# Fitting a helical minibinder to a polyketide cyclase

This site on a polyketide cyclase from Actinomycetospora posed a problem of mixed chemistry. A largely helical patch of phenylalanine, methionine, leucine and alanine lay between lysines, arginines and aspartates. A binder had to cover the nonpolar center while accommodating the charged rim.

Target sequence: MPTVTRTVSTPAPLDVVRSYLRDFGNAPEWDAGTVTCEPVDPTTPVAVGKQWTNVSEFRGKRTTLTYTLEADEPTRLRIVGRNKTVTSEDEMTFTGADGGGTTVSYTATFTFHGLAKAATPFMVPALKGLADDAERSLGDALQKLPTS

Starting minibinder, 93 residues: SKQLVEDLEDLIEVLEFMIDFMQKFILESKEEEREAKEALAQGNGSPAELRARIAEAQADLVITPRMIAPAKAFLPQVKGELAEARRAYRASQ

In silico complex, binder last:
């Protein structure tokens, strides 16, 4: 199972960063590929088990995954997206920095299903490109968060 | 079968997605190499870290095109299989 990790730093406090990312409805702001990411049930609070329908687009093609918040801890989030073809396991960990900022470690693991497994040998370079894009867009968004 | 047609369509979409991202990764690796070499020349940052970034980018620029070629060769084979599956499915209607 191919896995990729990227690290992003921001002057924003840890609780601010975590609160922002735990609401996956914010994903269009920090994930450049996401068009919409709306809760399946908008009347429930963010908590373990909450789900979002994530619509992503790359070069005019749209992909939909259902994401579930599976871990919601003070320094760790785990969100899992699924459709017929792929499972995406996304884990974020938060470390406070000297001087009050935050470092986010973002780890993504992708598993293809069915005949799509035949694409697995090509995943490593493709994942590096995805991770570089995500690192850039996430970094840009986290720099905009309040520092106080 | 209809399932086989759909599965082959899904595989084609994944392959096209992977190829596009590998091509983008080549462009990003060239930019990373250029930026790290420029920073090293200007004395901006740790020389050891910058040399490691350059070496990683250079390795990615060797490996990634070698993965693109077999992916691109595989794609028309899958498209051919899809065409056959579609004909078989239509004939069974």
């Amino acid at each position: 199972m191919p896995t990729v990790t990227r690290t992003v730093s921001t002057p924003a406090p840890l609780d601010v960063v975590r609160s922002y990312l735990r609401d996956f409805g914010n994903a269009p702001e920090w994930d450049a590929g996401t068009v919409t990411c709306e809760p399946v049930d908008p009347t429930t609070p963010v908590a373990v088990g909450k789900q979002w329908t994530n619509v992503s687009e790359f070069r005019g093609k749209r992909t939909t995954l259902t994401y579930t918040l599976e871990a919601d801890e003070p320094t760790r989030l785990r969100i899992v997206g699924r459709n017929k073809t792929v499972t995406s396991e996304d884990e974020m960990t938060f470390t406070g920095a000297d001087g009050g900022g935050t470092t986010v470690s973002y780890t993504a693991t992708f598993t293809f299903h069915g005949l799509a497994k035949a694409a697995t040998p090509f995943m490593v370079p493709a994942l590096k490109g995805l991770a570089d894009d995500a690192e850039r867009s996430l970094g840009d968004a986290l720099q905009k968060l309040p520092t106080s | 079968s209809k399932q086989l047609v759909e599965d082959l369509e899904d595989l084609i979409e994944v392959l096209e997605f992977m190829i596009d991202f590998m091509q983008k990764f080549i462009l990003e690796s060239k930019e990373e190499e250029r930026e790290a070499k420029e920073a090293l020349a200007q004395g901006n940052g740790s020389p050891a870290e910058l040399r490691a970034r350059i070496a990683e980018a250079q390795a990615d620029l060797v490996i990634t095109p070698r993965m693109i070629a077999p992916a691109k060769a595989f794609l028309p084979q899958v498209k051919g299989e899809l065409a056959e599956a579609r004909r078989a499915y239509r004939a069974s209607q």

All structures and binding outcomes here were predicted computationally, and none was measured experimentally. Each trial changed one binder residue in the baseline, the best design up to that point.

## The rim and middle of helix 1

Trial 1, D7M, replaced an aspartate that formed a salt bridge with target Lys84 and rested against Leu115. Computed binding went down, and the baseline stood. The methionine could not be placed reliably, so loss of the charge pair was only a possible cause.

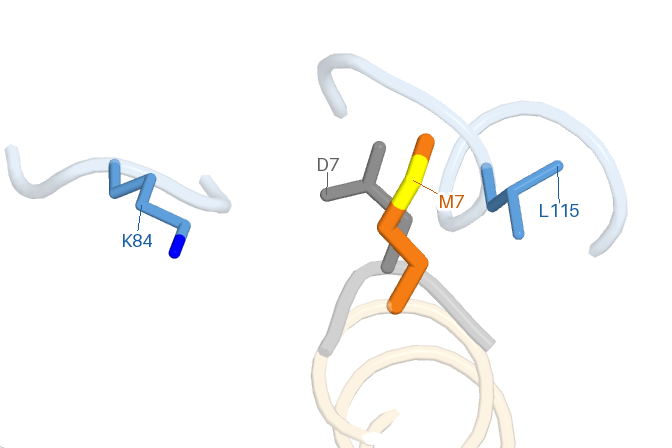
D7M near target Lys84 and Leu115, with the old side chain gray, the new one orange and target residues blue. In every panel, a dashed line is a polar contact in that particular model; a bond that most other predictions lack is treated as absent in the text.

In trial 2, M18L changed a methionine lying against target Phe112, Phe122, Met123 and Ala126. The modelled interaction got much stronger, and this became the baseline. Leucine traded Ala126 for Ala119 and kept the other partners, suggesting that a shorter nonpolar side chain fitted this patch more easily.

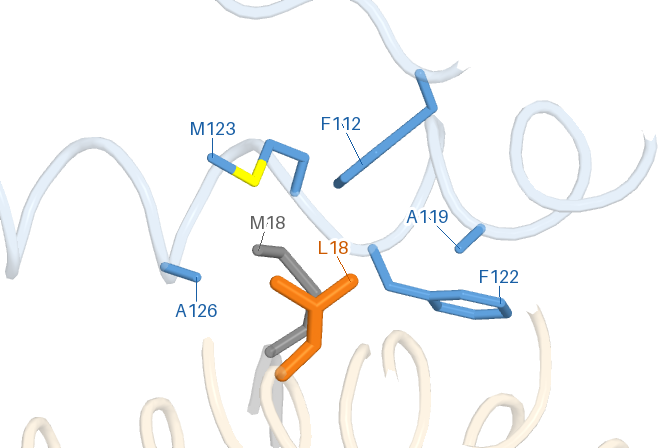
M18L among target Phe112, Ala119, Phe122, Met123 and Ala126.

Trial 3, L18A, trimmed that leucine, which touched target Phe112, Ala119, Phe122 and Met123. The mutation was predicted to be harmless, but leucine stayed. Alanine reached only Phe122 and Met123. Its binder neighbors may have compensated, as Leu11 picked up target Ala119, and Val14 and Phe17 met target Met123.

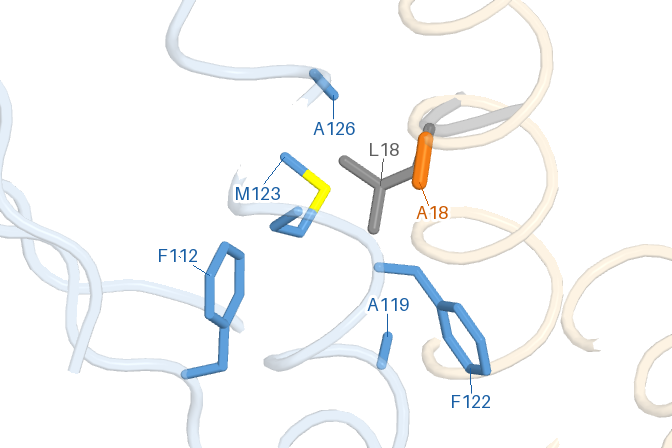
L18A among target Phe112, Ala119, Phe122, Met123 and Ala126.

## The face of helix 2

Trial 4, P70G, removed a proline that leaned on target Phe122. It was predicted to improve binding and was carried forward. Glycine hardly grazed the ring, and binder Glu16 lost its salt bridge to target Lys61. The contacts did not explain the gain, though removing proline may have eased crowding or helix strain.

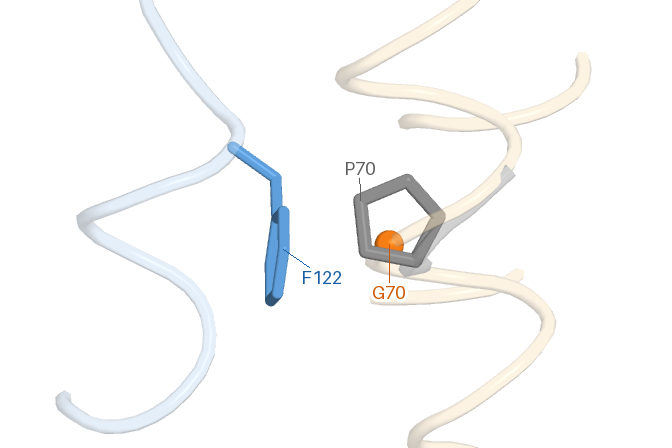
P70G beside target Phe122.

Binder Asp60 formed a salt bridge with target Lys128, and trial 5, D60Q, removed its charge. Computed binding held steady, as did the baseline. Glutamine only brushed target Pro125 and Lys128, so the bridge probably contributed little, as is common where water competes for charges.

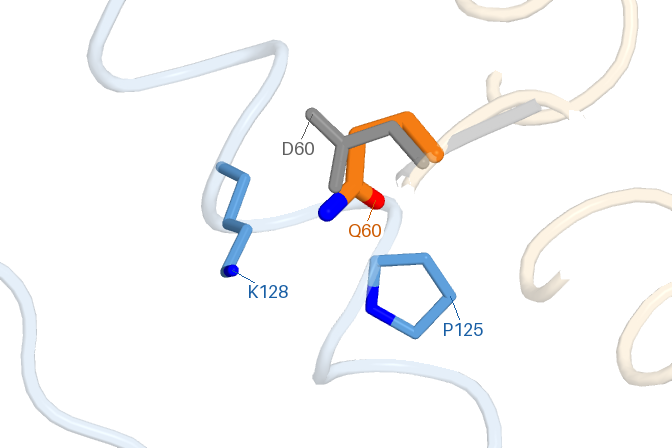
D60Q near target Pro125 and Lys128.

Trial 6, D60W, exchanged the same bridging aspartate for a large aromatic residue. This was computed to be neutral and was not kept. Tryptophan spread over target Val124, Pro125 and Lys128, so covering more surface did not in itself bring a benefit.

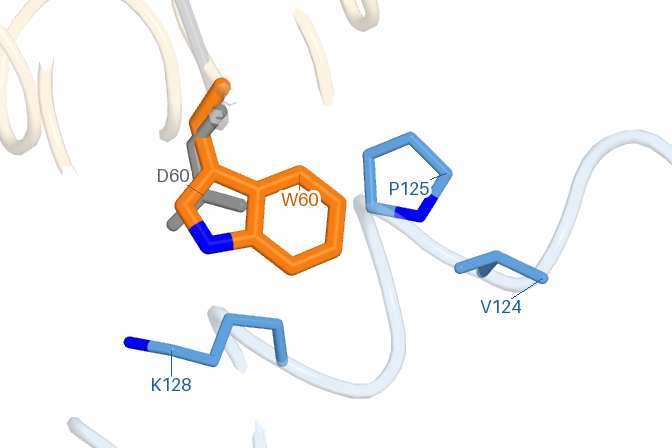
D60W near target Val124, Pro125 and Lys128.

## Aromatic positions and the outer surface

In trial 7, F21R replaced a helix 1 phenylalanine seated against target Phe58, Ala126, Gly129 and Leu130. Computed binding went up, and Arg21 joined the baseline. Arginine kept all those partners while adding a hydrogen bond to the Gly129 backbone and a salt bridge to target Asp133. Its hydrocarbon stem apparently stood in for the ring while its charged tip served the rim.

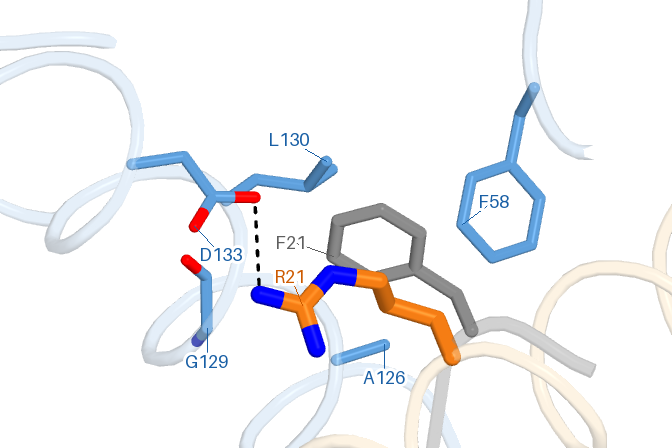
F21R among target Phe58, Ala126, Gly129, Leu130 and Asp133.

Trial 8, Q42R, altered a helix 1 glutamine with no lasting target contact. The modelled interaction was essentially unchanged, and glutamine stayed. Arginine found no steady partner either, presumably being too far away.

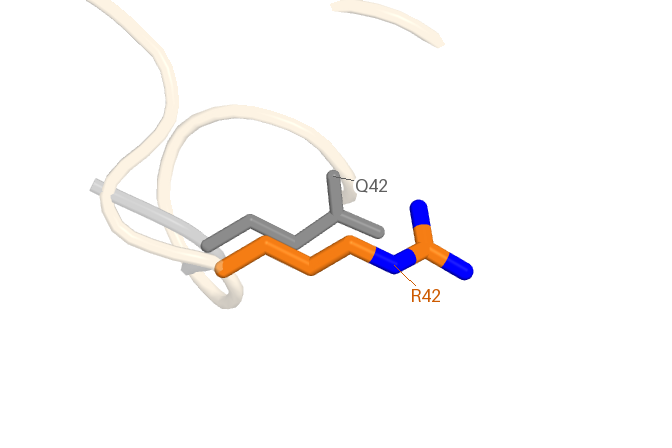
Q42R, with no target residue close enough to be drawn.

On helix 2, trial 9, F74Y, added a hydroxyl to a ring resting on target Ala118. It was predicted to be harmless, and the baseline stood. Tyrosine made the same contact, with no evident role for its hydroxyl.

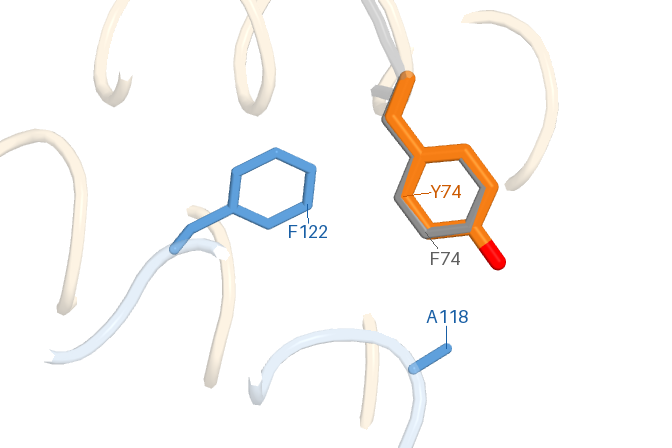
F74Y near target Ala118 and Phe122.

Trial 10, R21K, changed the arginine that linked target Phe58, Ala126 and Leu130 with Gly129 and Asp133. The modelled interaction got weaker, so arginine remained. Lysine retained only Ala126 and Leu130. Positive charge alone seemed insufficient without arginine's longer reach and broad, hydrogen-bonding guanidinium group.

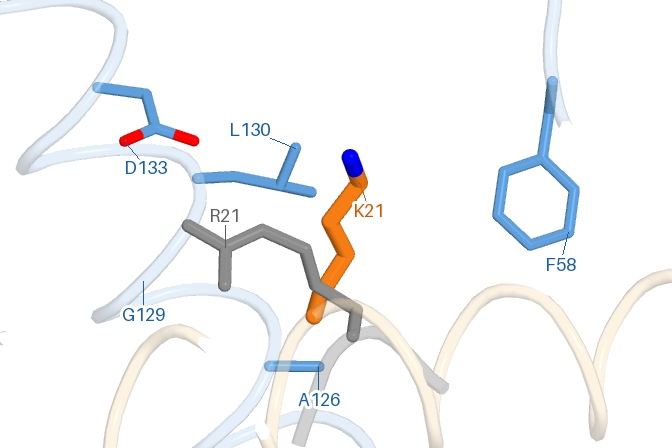
R21K among target Phe58, Ala126, Gly129, Leu130 and Asp133.

## The flanks of the nonpolar patch

Binder Asp20, on helix 1, lay against target Phe58 when trial 11 introduced D20H. Computed binding stayed about level, and the mutation was set aside. Histidine touched target Arg59 as well as Phe58, to no apparent advantage.

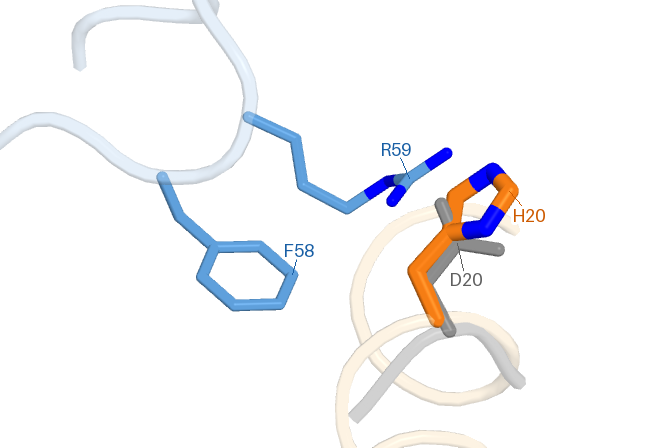
D20H near target Phe58 and Arg59.

Trial 12, F74A, removed the ring that covered target Ala118. The change was computed to be neutral, leaving the baseline in place. Alanine made no persistent target contact. Together with the tyrosine result, this suggested that position 74 carried little of the interface.

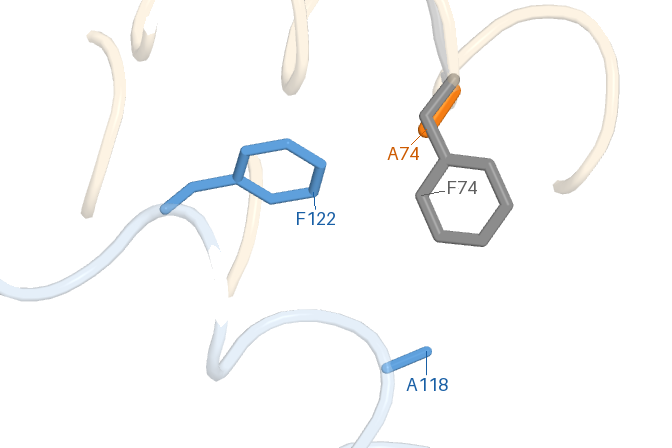
F74A near target Ala118 and Phe122.

In trial 13, D20E lengthened the acidic side chain beside target Phe58. It was predicted neither to improve nor to impair binding, and aspartate stayed. Glutamate kept that contact, consistent with a tolerant edge position.

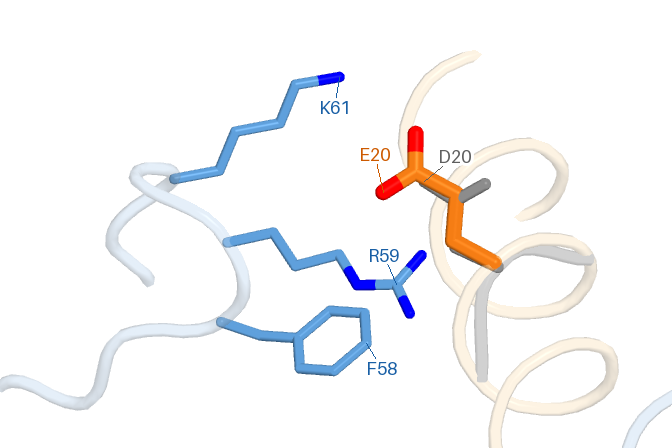
D20E near target Phe58, Arg59 and Lys61.

Trial 14, G70A, added a methyl group where glycine scarcely reached target Phe122. This was computed to be unfavorable, and glycine was retained. Alanine pressed on the ring as proline had, and binder Met22 lost contact with it. Since alanine normally suits a helix, crowding explained both variants better than helix strain did.

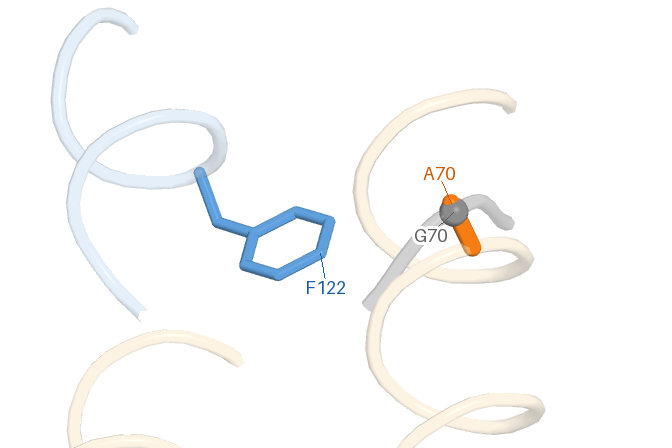
G70A beside target Phe122.

## The leucines and acidic edge of helix 1

Trial 15, L15V, shortened a leucine nestled against target Ala119 and Phe122. Computed binding went down sharply, so leucine stayed. Valine lost Phe122 and only skimmed Ala119, while binder Leu11 and Met22 parted from target Leu115 and Phe122, respectively. Branching close to the backbone, valine probably lacked the reach to fill this space.

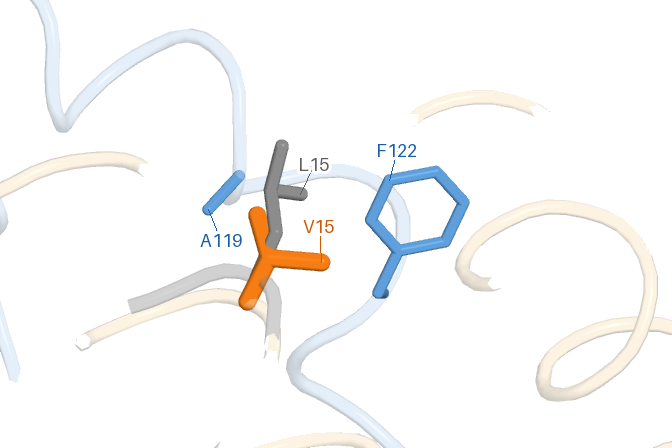
L15V near target Ala119 and Phe122.

In trial 16, L4F enlarged a residue that only just reached target Leu115. The modelled interaction remained much the same, and the baseline held. Phenylalanine settled more fully against Leu115, perhaps too far from the center to matter.

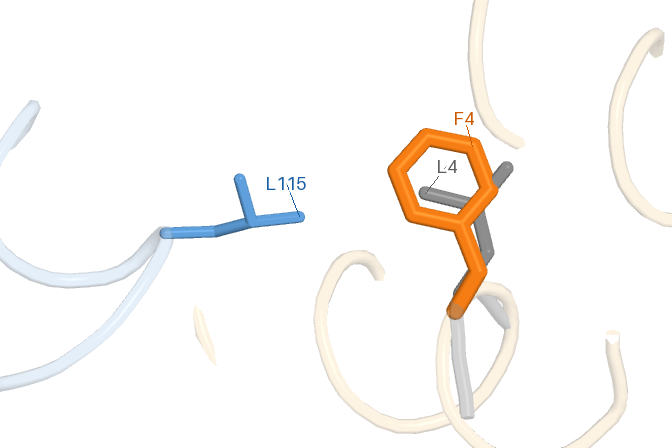
L4F beside target Leu115.

Trial 17, L18E, replaced the leucine now touching target Ala119, Phe122 and Met123. It was predicted to impair binding severely and was dropped. Glutamate met target Phe112, Phe122, Met123 and Ala126, as methionine had. The likely cost was stripping water from a carboxylate among side chains that could not balance its charge.

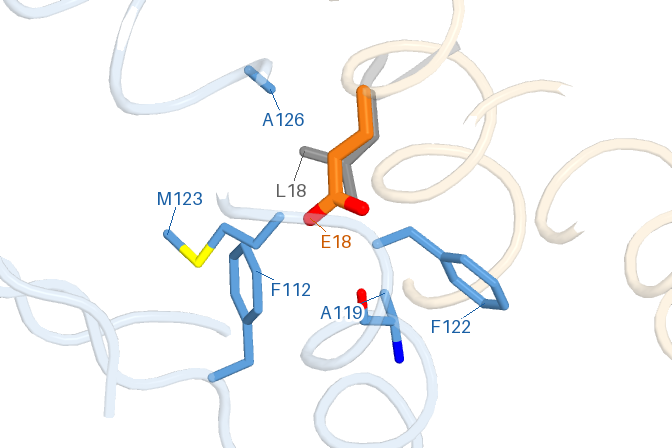
L18E among target Phe112, Ala119, Phe122, Met123 and Ala126.

Trial 18, E28L, changed a glutamate lying near the like charge of target Asp133. The mutation was predicted to be harmful, and glutamate remained. Leucine contacted target Gly129, while binder Arg21 lost its hydrogen bond and packing there, along with its contact with target Phe58. Disturbing the arginine probably outweighed any relief from repulsion.

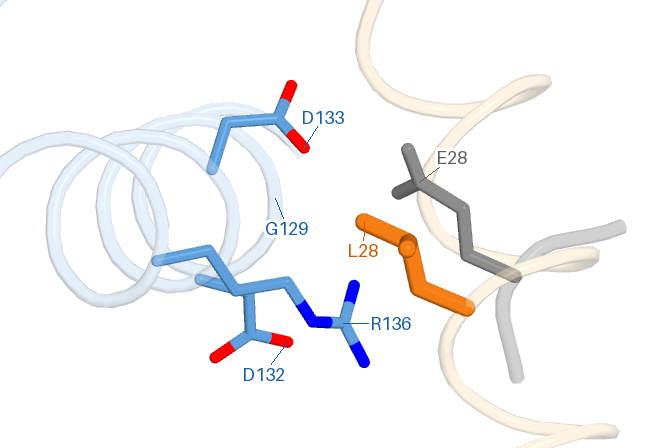
E28L near target Gly129, Asp132, Asp133 and Arg136.

## The interface as a whole

The best design was M18L+P70G+F21R, whose modelled interaction was far stronger than that of the start, with a confidently predicted interface.

Its sequence: SKQLVEDLEDLIEVLEFLIDRMQKFILESKEEEREAKEALAQGNGSPAELRARIAEAQADLVITPRMIAGAKAFLPQVKGELAEARRAYRASQ

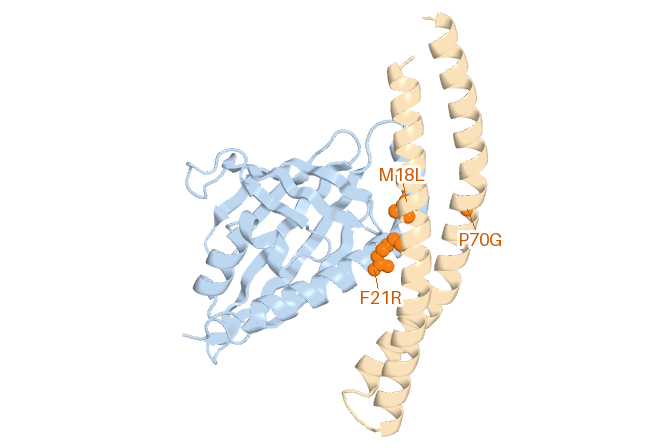
The whole complex, with the target pale blue, the binder pale orange and the side chains changed by M18L+P70G+F21R as orange spheres.

The predictions favored a nonpolar center on binder helix 1, facing target Ala119, Phe122 and Met123. That meant leucine at position 15 and a compact nonpolar residue, leucine or alanine, at 18. At 21 they favored arginine, which combined packing with polar bonds to target Gly129 and Asp133. On helix 2 they preferred glycine at 70, apparently to leave room for target Phe122. At the rim, binder Asp7 and Glu28 each fared better than the nonpolar replacement tried, while positions 4, 20, 42, 60 and 74 tolerated their mutations without gain.

The changes to avoid, by these predictions, were shortening binder Leu15, burying an acid at 18, substituting lysine for Arg21, and adding nonpolar bulk where it could crowd target Phe122 or displace the binder's arginine.